# Redesigning a minibinder for a Bacteroidales flavodoxin-like protein

The target is a flavodoxin-like domain-containing protein from Bacteroidales.

Target sequence: MSTMKTRILALLTLVVMCTAGTFAQDRKILVAYFSWSGNTQHVAEYIARQTGGTLFRIEPVKPYPTEYTPCTEVAKAEKEQNARPAIKNRVADWDSYDTVFIGCPVWWWTAPMIINTFAESYNFKGKTVVPFCTYASTYRDETLAKIAELTPDARHLKGFGAVDRNTEGITEWLKEIKLAK

Starting binder: MLEIIKKFLKENPEKVLEAMKILGLEKKFDITADEIRKVLKYAGLNADGFPDDDLKIAFKEFRIKMYFPR

Folding the sequences together gives this model.
């Protein structure tokens, strides 16, 4: 009697541990981002470390100018033309990701047009999207809202804005939305 | 005059951004020198008689910094 109860309890303990492990493995996280100066890349790398997520850098077919003023002019033209700059890489195993962070700098009051290209290139039904951005002083909330607007079929969690590349507050935010490792 | 304008913009960014909102110029790409004078006057700098080019150079740099951060 006690030997059988001990074996049953050990089996039930093992099943609970295995199912708990499978729940953790089923929450695959992608951290997708566009970065020009490196600020958004720095923040994305921090998010990936804190969540166990896989980084995906959104890479334009046509590189943006490395000089500041020419880059702002290309970005202005893209916004005025409602452009869809082409992306040269793709996410492998898109369907495997349940949660997708989407990050970018603030460019001219909103997300860069290449984020429109990314959002329109994939099926977000059944996924959770978490917006993030890097900014100086303005248009954080509007940029986070734009990312959510571009992914209307997804569920959305509270986004985050980092000033420049400052990672302060990110771990607390990730715990609040229950994605911290 | 360029340095005077740049210093004012650096020291008073929130006043200038608020003036832009109030004057309906916040999301206007092609802002004129006269519109810049109105923004600066509202924010506390009388720029009457400042050269148009100085106003445009300083304000372009400011708006890029505020609306297109590195």

Every structure and effect described here is a computer prediction, not a measurement.

## The last helix and the loop around position 27

The first candidate changes the binder's Lys60 to Thr, and computed binding stays about level. Lys60, in the last helix, forms a salt bridge with the target's Glu73, while threonine makes no lasting contact. That charge pair seems dispensable. The starting binder remains the parent sequence, the best design so far and the base for the next mutation.

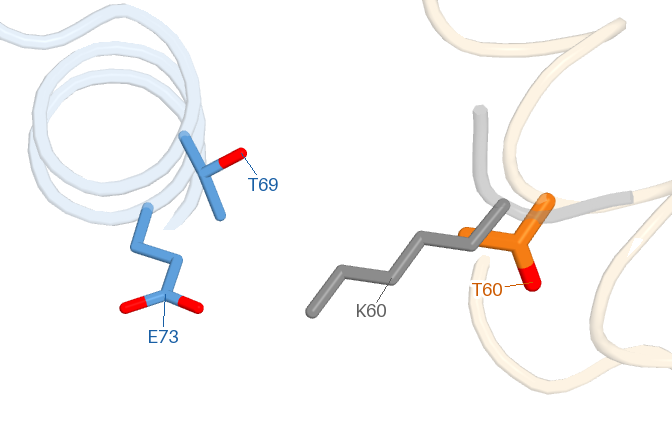
Lys60 to Thr near the target's Thr69 and Glu73, with the old side chain in gray, the new one in orange and target residues in blue. Throughout, dashed lines are the polar contacts of just the one model drawn; the text follows the consensus of the predictions, so the two can differ.

With Tyr67 to Phe, at the end of the same helix, the modelled interface improves. Both rings rest against the target's Trp108, Trp109 and Tyr139, and both residues form a backbone hydrogen bond with Trp108. The contacts don't explain the gain, though a hydroxyl with no hydrogen bond to the target may be a liability on this aromatic patch. Phe67 joins the parent sequence.

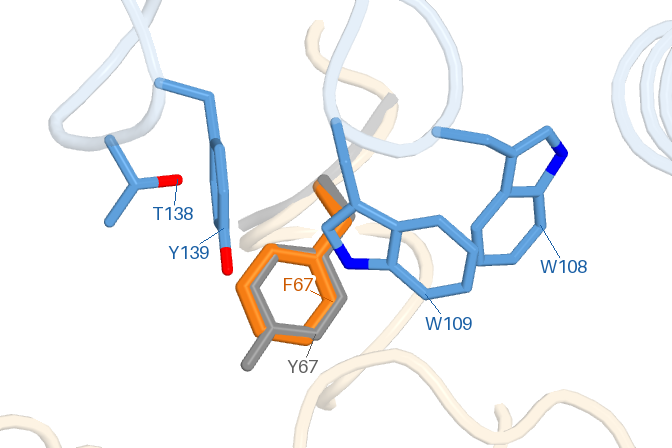
Tyr67 to Phe beside the target's Trp108, Trp109, Thr138 and Tyr139.

Changing Lys27 to Met, in a binder loop, sends computed binding down. Methionine lies against the target's Trp109 and Tyr139 just as lysine does, but the binder's Asp30 loses its salt bridge to the target's Lys76. That loss may contribute, as may removing a positive charge from beside aromatic rings. Lys27 stays.

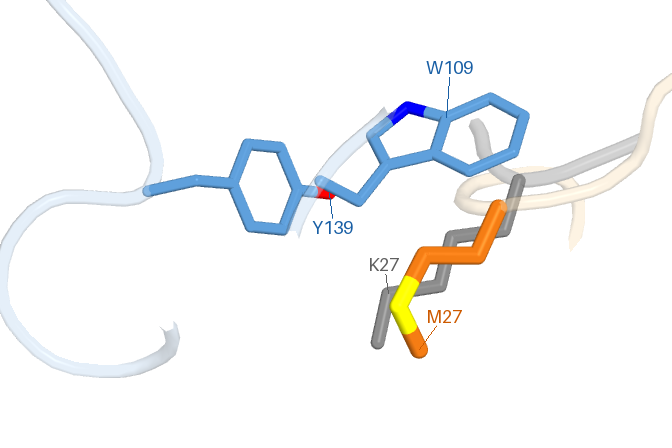
Lys27 to Met next to the target's Trp109 and Tyr139.

## The C-terminal tail

When the binder's Phe68 goes to Tyr, the modelled interface deteriorates sharply. This tail residue sits in a pocket lined by the target's Tyr68, Cys71, Thr72, Ala75, Trp107 and Trp108. Tyrosine keeps those contacts and adds hydrogen bonds to Trp107 and the backbone of Cys71, while the binder's Leu17 picks up the target's Thr138. Extra contacts evidently need not help: the pocket may have little room for anything larger than phenylalanine. The parent keeps Phe68.

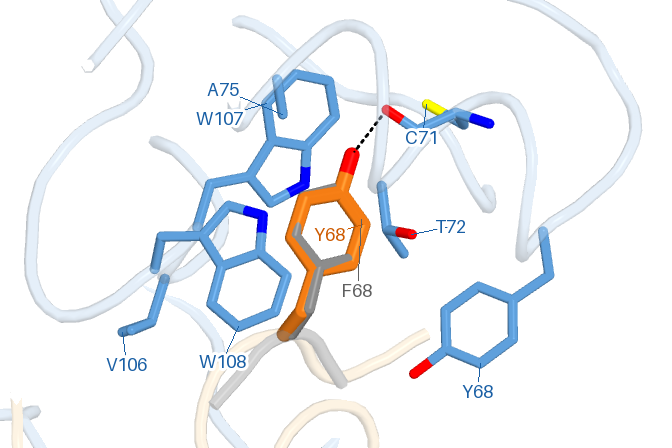
Phe68 to Tyr among the target's Tyr68, Cys71, Thr72, Ala75, Trp107 and Trp108.

Next door, Pro69 to Ser makes computed binding go up. Proline leans on the target's Tyr135 and Ala136, but has neither a backbone NH nor a hydroxyl to offer. Serine keeps that packing, forms backbone hydrogen bonds with the target's Val106 and Trp107, and uses its hydroxyl to reach the backbones of Val106 and Thr134.

Nearby, the binder's Met66 gains contact with the target's Ser37-facing edge at Ser137, and Arg70 adds packing on Trp36 and a backbone bond with Ser37. A small polar residue appears to seat the whole tail more snugly. Ser69 is carried forward.

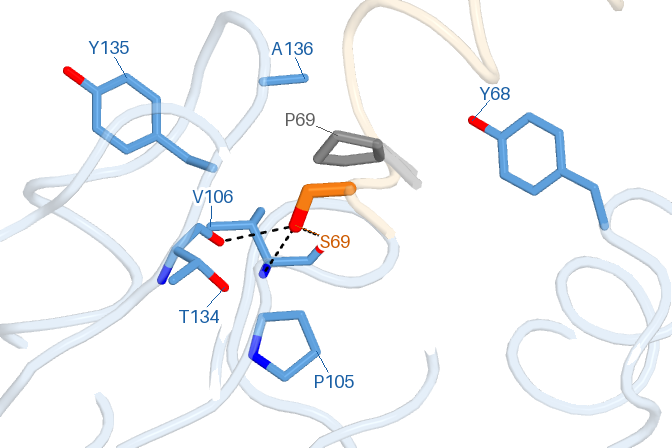
Pro69 to Ser with the target's Val106, Thr134, Tyr135 and Ala136.

## The aromatic patch and its edges

The next candidate combines Leu17 to Gln, Glu26 to Asp, Phe67 to Leu and Phe68 to Tyr. Computed binding goes down. Position 17 only grazes the target's Thr138 either way, and Leu67 keeps the contacts of Phe67. Asp26 still hydrogen bonds to the target's Tyr139 but no longer packs against it. The binder's Tyr68 gains a bond to Trp107 while losing contact with Cys71 and its backbone bond to the target's Tyr68.

The Lys60 salt bridge and the packing of Met66 also disappear, though the binder's Lys65 gains a backbone bond to the target's Ser137. Tyrosine at 68 is a suspect, given its earlier showing, but the four effects can't be separated. None of these mutations is kept.

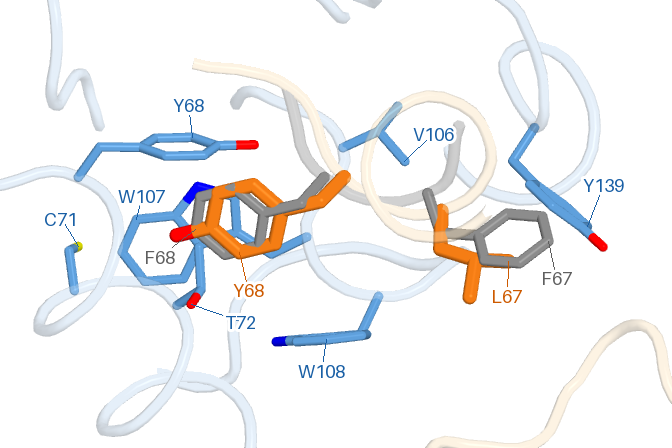
Phe68 to Tyr and Phe67 to Leu near the target's Tyr68, Cys71, Trp107, Trp108 and Tyr139.

Leu17 to Phe, Met66 to Ser, Phe68 to Met and Arg70 to Gly together make the modelled interface deteriorate severely. The binder has no reliable predicted placement, so there are no new contacts to interpret. In the parent, Met66 touches the target's Ser137, Phe68 fills the pocket, and Arg70 lies against the target's Trp36 and Tyr68. Altering all three may leave the tail without an anchor. The parent sequence stands.

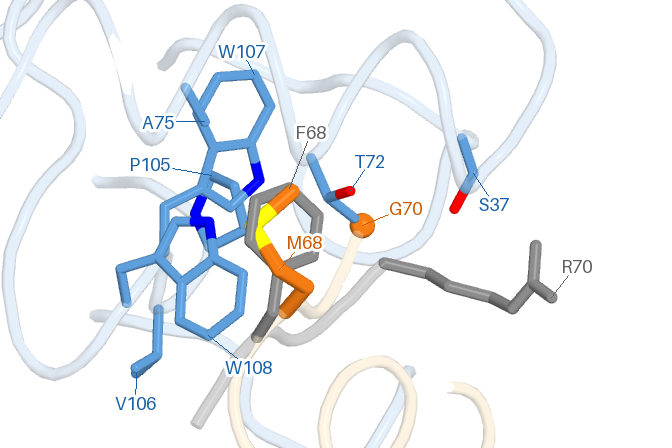
Phe68 to Met and Arg70 to Gly with the target's Ser37, Thr72, Ala75, Trp107 and Trp108.

Computed binding goes down steeply for a candidate carrying Glu26 to Trp, Asp30 to Glu, Phe67 to Trp and Ser69 to Arg. Some contacts are new: Trp26 reaches the target's Glu142, Trp67 hydrogen bonds to Tyr139, and Arg69 forms a salt bridge with Asp164. Glu30 preserves the bridge to the target's Lys76.

However, the serine hydroxyl's bonds to the target's Val106 and Thr134 are gone, along with Met66's backbone bond to Thr138 and the Lys60 salt bridge. The bulkier side chains may unsettle the tail, although no single one can be blamed. All four are discarded.

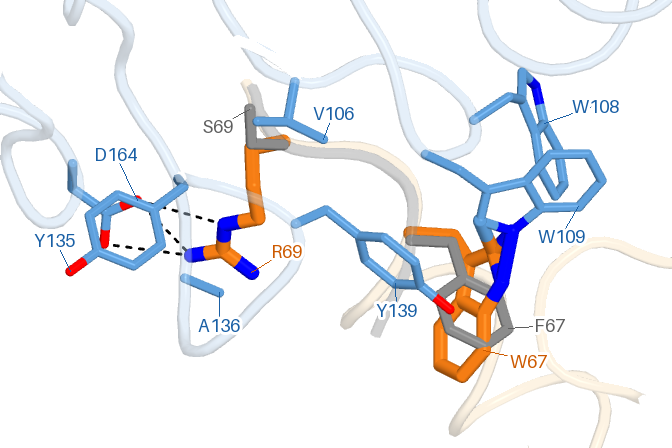
Ser69 to Arg and Phe67 to Trp among the target's Val106, Trp108, Trp109, Tyr135, Tyr139 and Asp164.

Another set pairs Leu17 to Ile and Phe29 to Ser with Met66 to Phe and Arg70 to Glu, and the modelled interface deteriorates greatly. Ile17 and Phe66 behave much like the residues they replace. Phe29, though, spans the target's Lys76, Lys79, Glu80, Trp108 and Trp109, whereas serine offers just a hydrogen bond to Glu80. Glu70 stays near the target's Trp36 and Ser37 but leaves its Tyr68.

The Asp30 salt bridge and Phe68's backbone bond are lost too, and the binder's Arg63 ends up near the like-charged Lys76 of the target. Losing the Phe29 ring is a plausible cause, but it is not tested alone. The parent is unchanged.

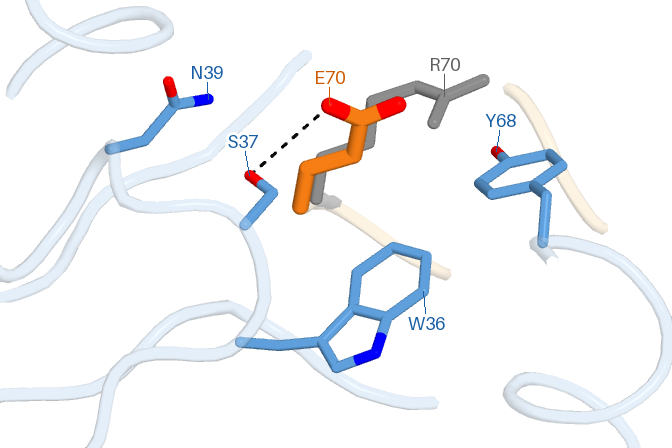
Arg70 to Glu beside the target's Trp36, Ser37, Asn39 and Tyr68.

## Along the last helix

Ile57 to Leu leaves computed binding essentially where it was. Neither residue has a stable contact with the target, so this exchange of similar hydrophobic side chains has little to act on. The parent retains Ile57.

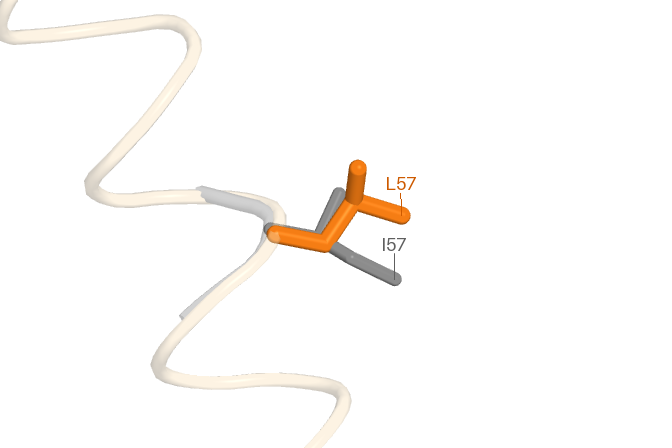
Ile57 to Leu, with no target residue near enough to draw.

Ile57 to Leu returns alongside Asp54 to Glu, Arg63 to Lys and Ile64 to Arg, and the modelled interface improves. Positions 54 and 57 stay clear of the target, and position 63 only brushes Trp108 after the change. Arg64 keeps isoleucine's packing against the target's Tyr68, Thr72 and Trp108, while adding a hydrogen bond to Thr72, a salt bridge to Glu73 and a backbone bond to Tyr68. Elsewhere, the binder's Glu26 gains a backbone bond to the target's Trp109, and Phe68 loses its own to the target's Tyr68.

Arginine's long stem and charged tip suit a spot where aromatic and acidic residues meet. It is the likeliest contributor, though no candidate isolates it. All four mutations enter the parent sequence.

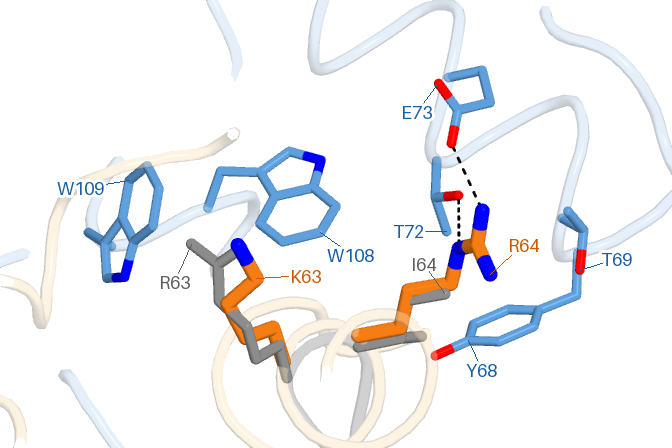
Ile64 to Arg and Arg63 to Lys near the target's Tyr68, Thr72, Glu73, Trp108 and Trp109.

## The binder's body and the pocket at position 68

Computed binding holds steady with Gly49 to Ser. This binder loop position has no persistent target contact with either residue, which probably explains the indifference. Gly49 remains.

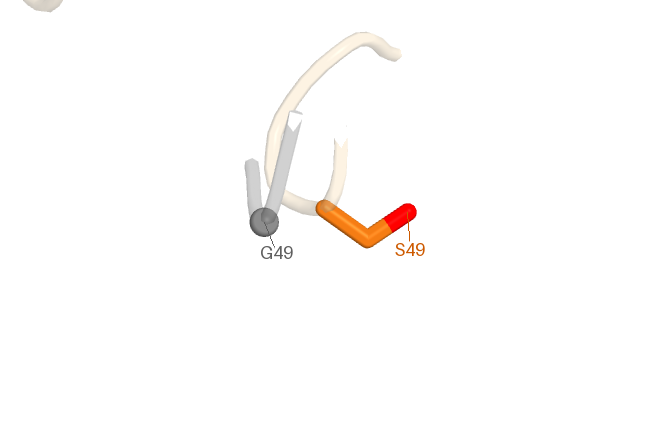
Gly49 to Ser, with no target residue within drawing range.

Shortening Glu61 to Asp makes no real difference to the modelled interface. The charge is preserved, and neither side chain engages the target from this spot on the last helix. The parent keeps Glu61.

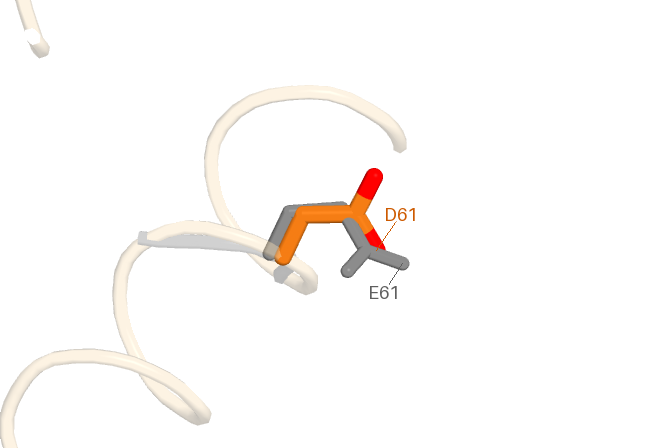
Glu61 to Asp, shown without target residues because none is close.

For Phe68 to Trp, computed binding goes down. Tryptophan touches the same pocket residues as phenylalanine, but the binder's Arg64 loses its backbone bond to the target's Tyr68. As with tyrosine, a larger side chain may fit this space less comfortably, here disturbing a neighbour. Phe68 stays.

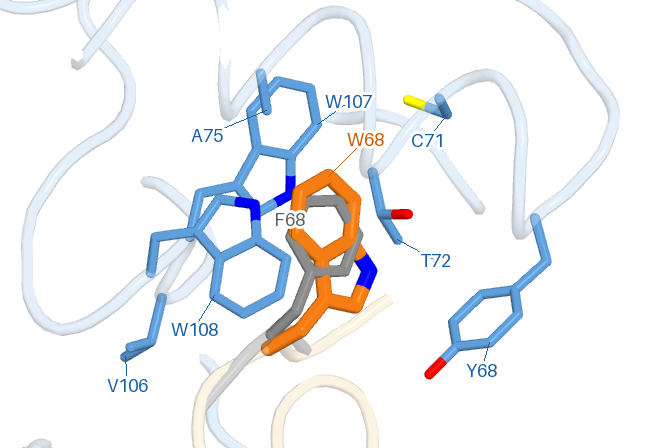
Phe68 to Trp among the target's Tyr68, Cys71, Thr72, Ala75, Trp107 and Trp108.

Val16 to Thr, in the binder's second helix, leaves the modelled interface much the same. The two side chains are similar in shape, and neither makes steady contact with the target. The mutation is not adopted.

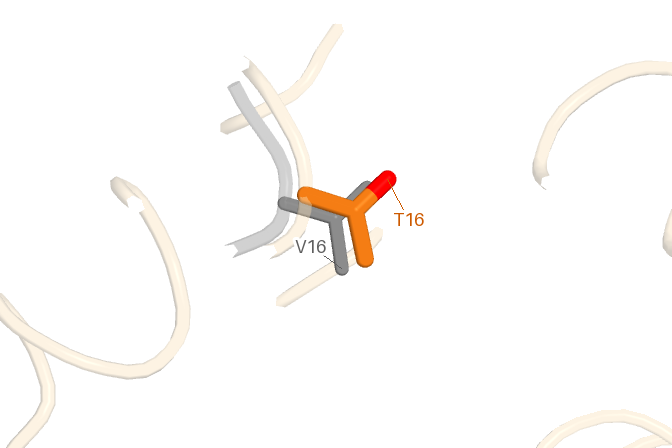
Val16 to Thr, with no target residue close enough to show.

## What this target wants from a binder

The best design carries Asp54 to Glu, Ile57 to Leu, Arg63 to Lys, Ile64 to Arg, Tyr67 to Phe and Pro69 to Ser. Its modelled interface is confidently predicted and greatly improved over the start.

Final binder: MLEIIKKFLKENPEKVLEAMKILGLEKKFDITADEIRKVLKYAGLNADGFPDDELKLAFKEFKRKMFFSR

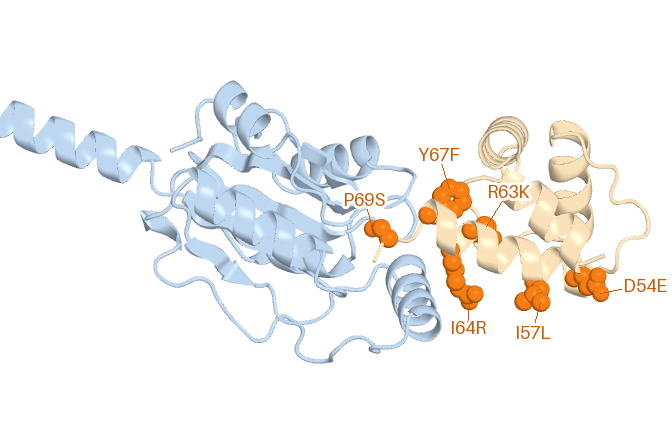
The final complex, with the target in pale blue, the binder in pale orange and the side chains that differ from the start as orange spheres.

The predictions favor a binder that grips the target's Trp108 and Trp109 with both a loop and its C-terminal end. The clearest preferences are phenylalanine at 67 against those rings, phenylalanine at 68 in the pocket beside the target's Trp107, and a small hydrogen-bonding serine at 69 facing the target's backbone. In the loop, lysine at 27 is preferred to methionine.

Evidence from combined mutations is less direct, but supports a broad ring at 29 and an arginine at 64 that can reach the target's Glu73. Binder residues Glu26, Asp30, Met66 and Arg70 complete the rim, while the substitutions tried alone at 16, 49, 57, 60 and 61 matter little.

The predictions argue against enlarging Phe68, restoring Tyr67 or Pro69, or stripping several tail anchors at once. They also caution against judging a mutation by its new hydrogen bonds or salt bridges alone, since several candidates add them and still lose computed binding.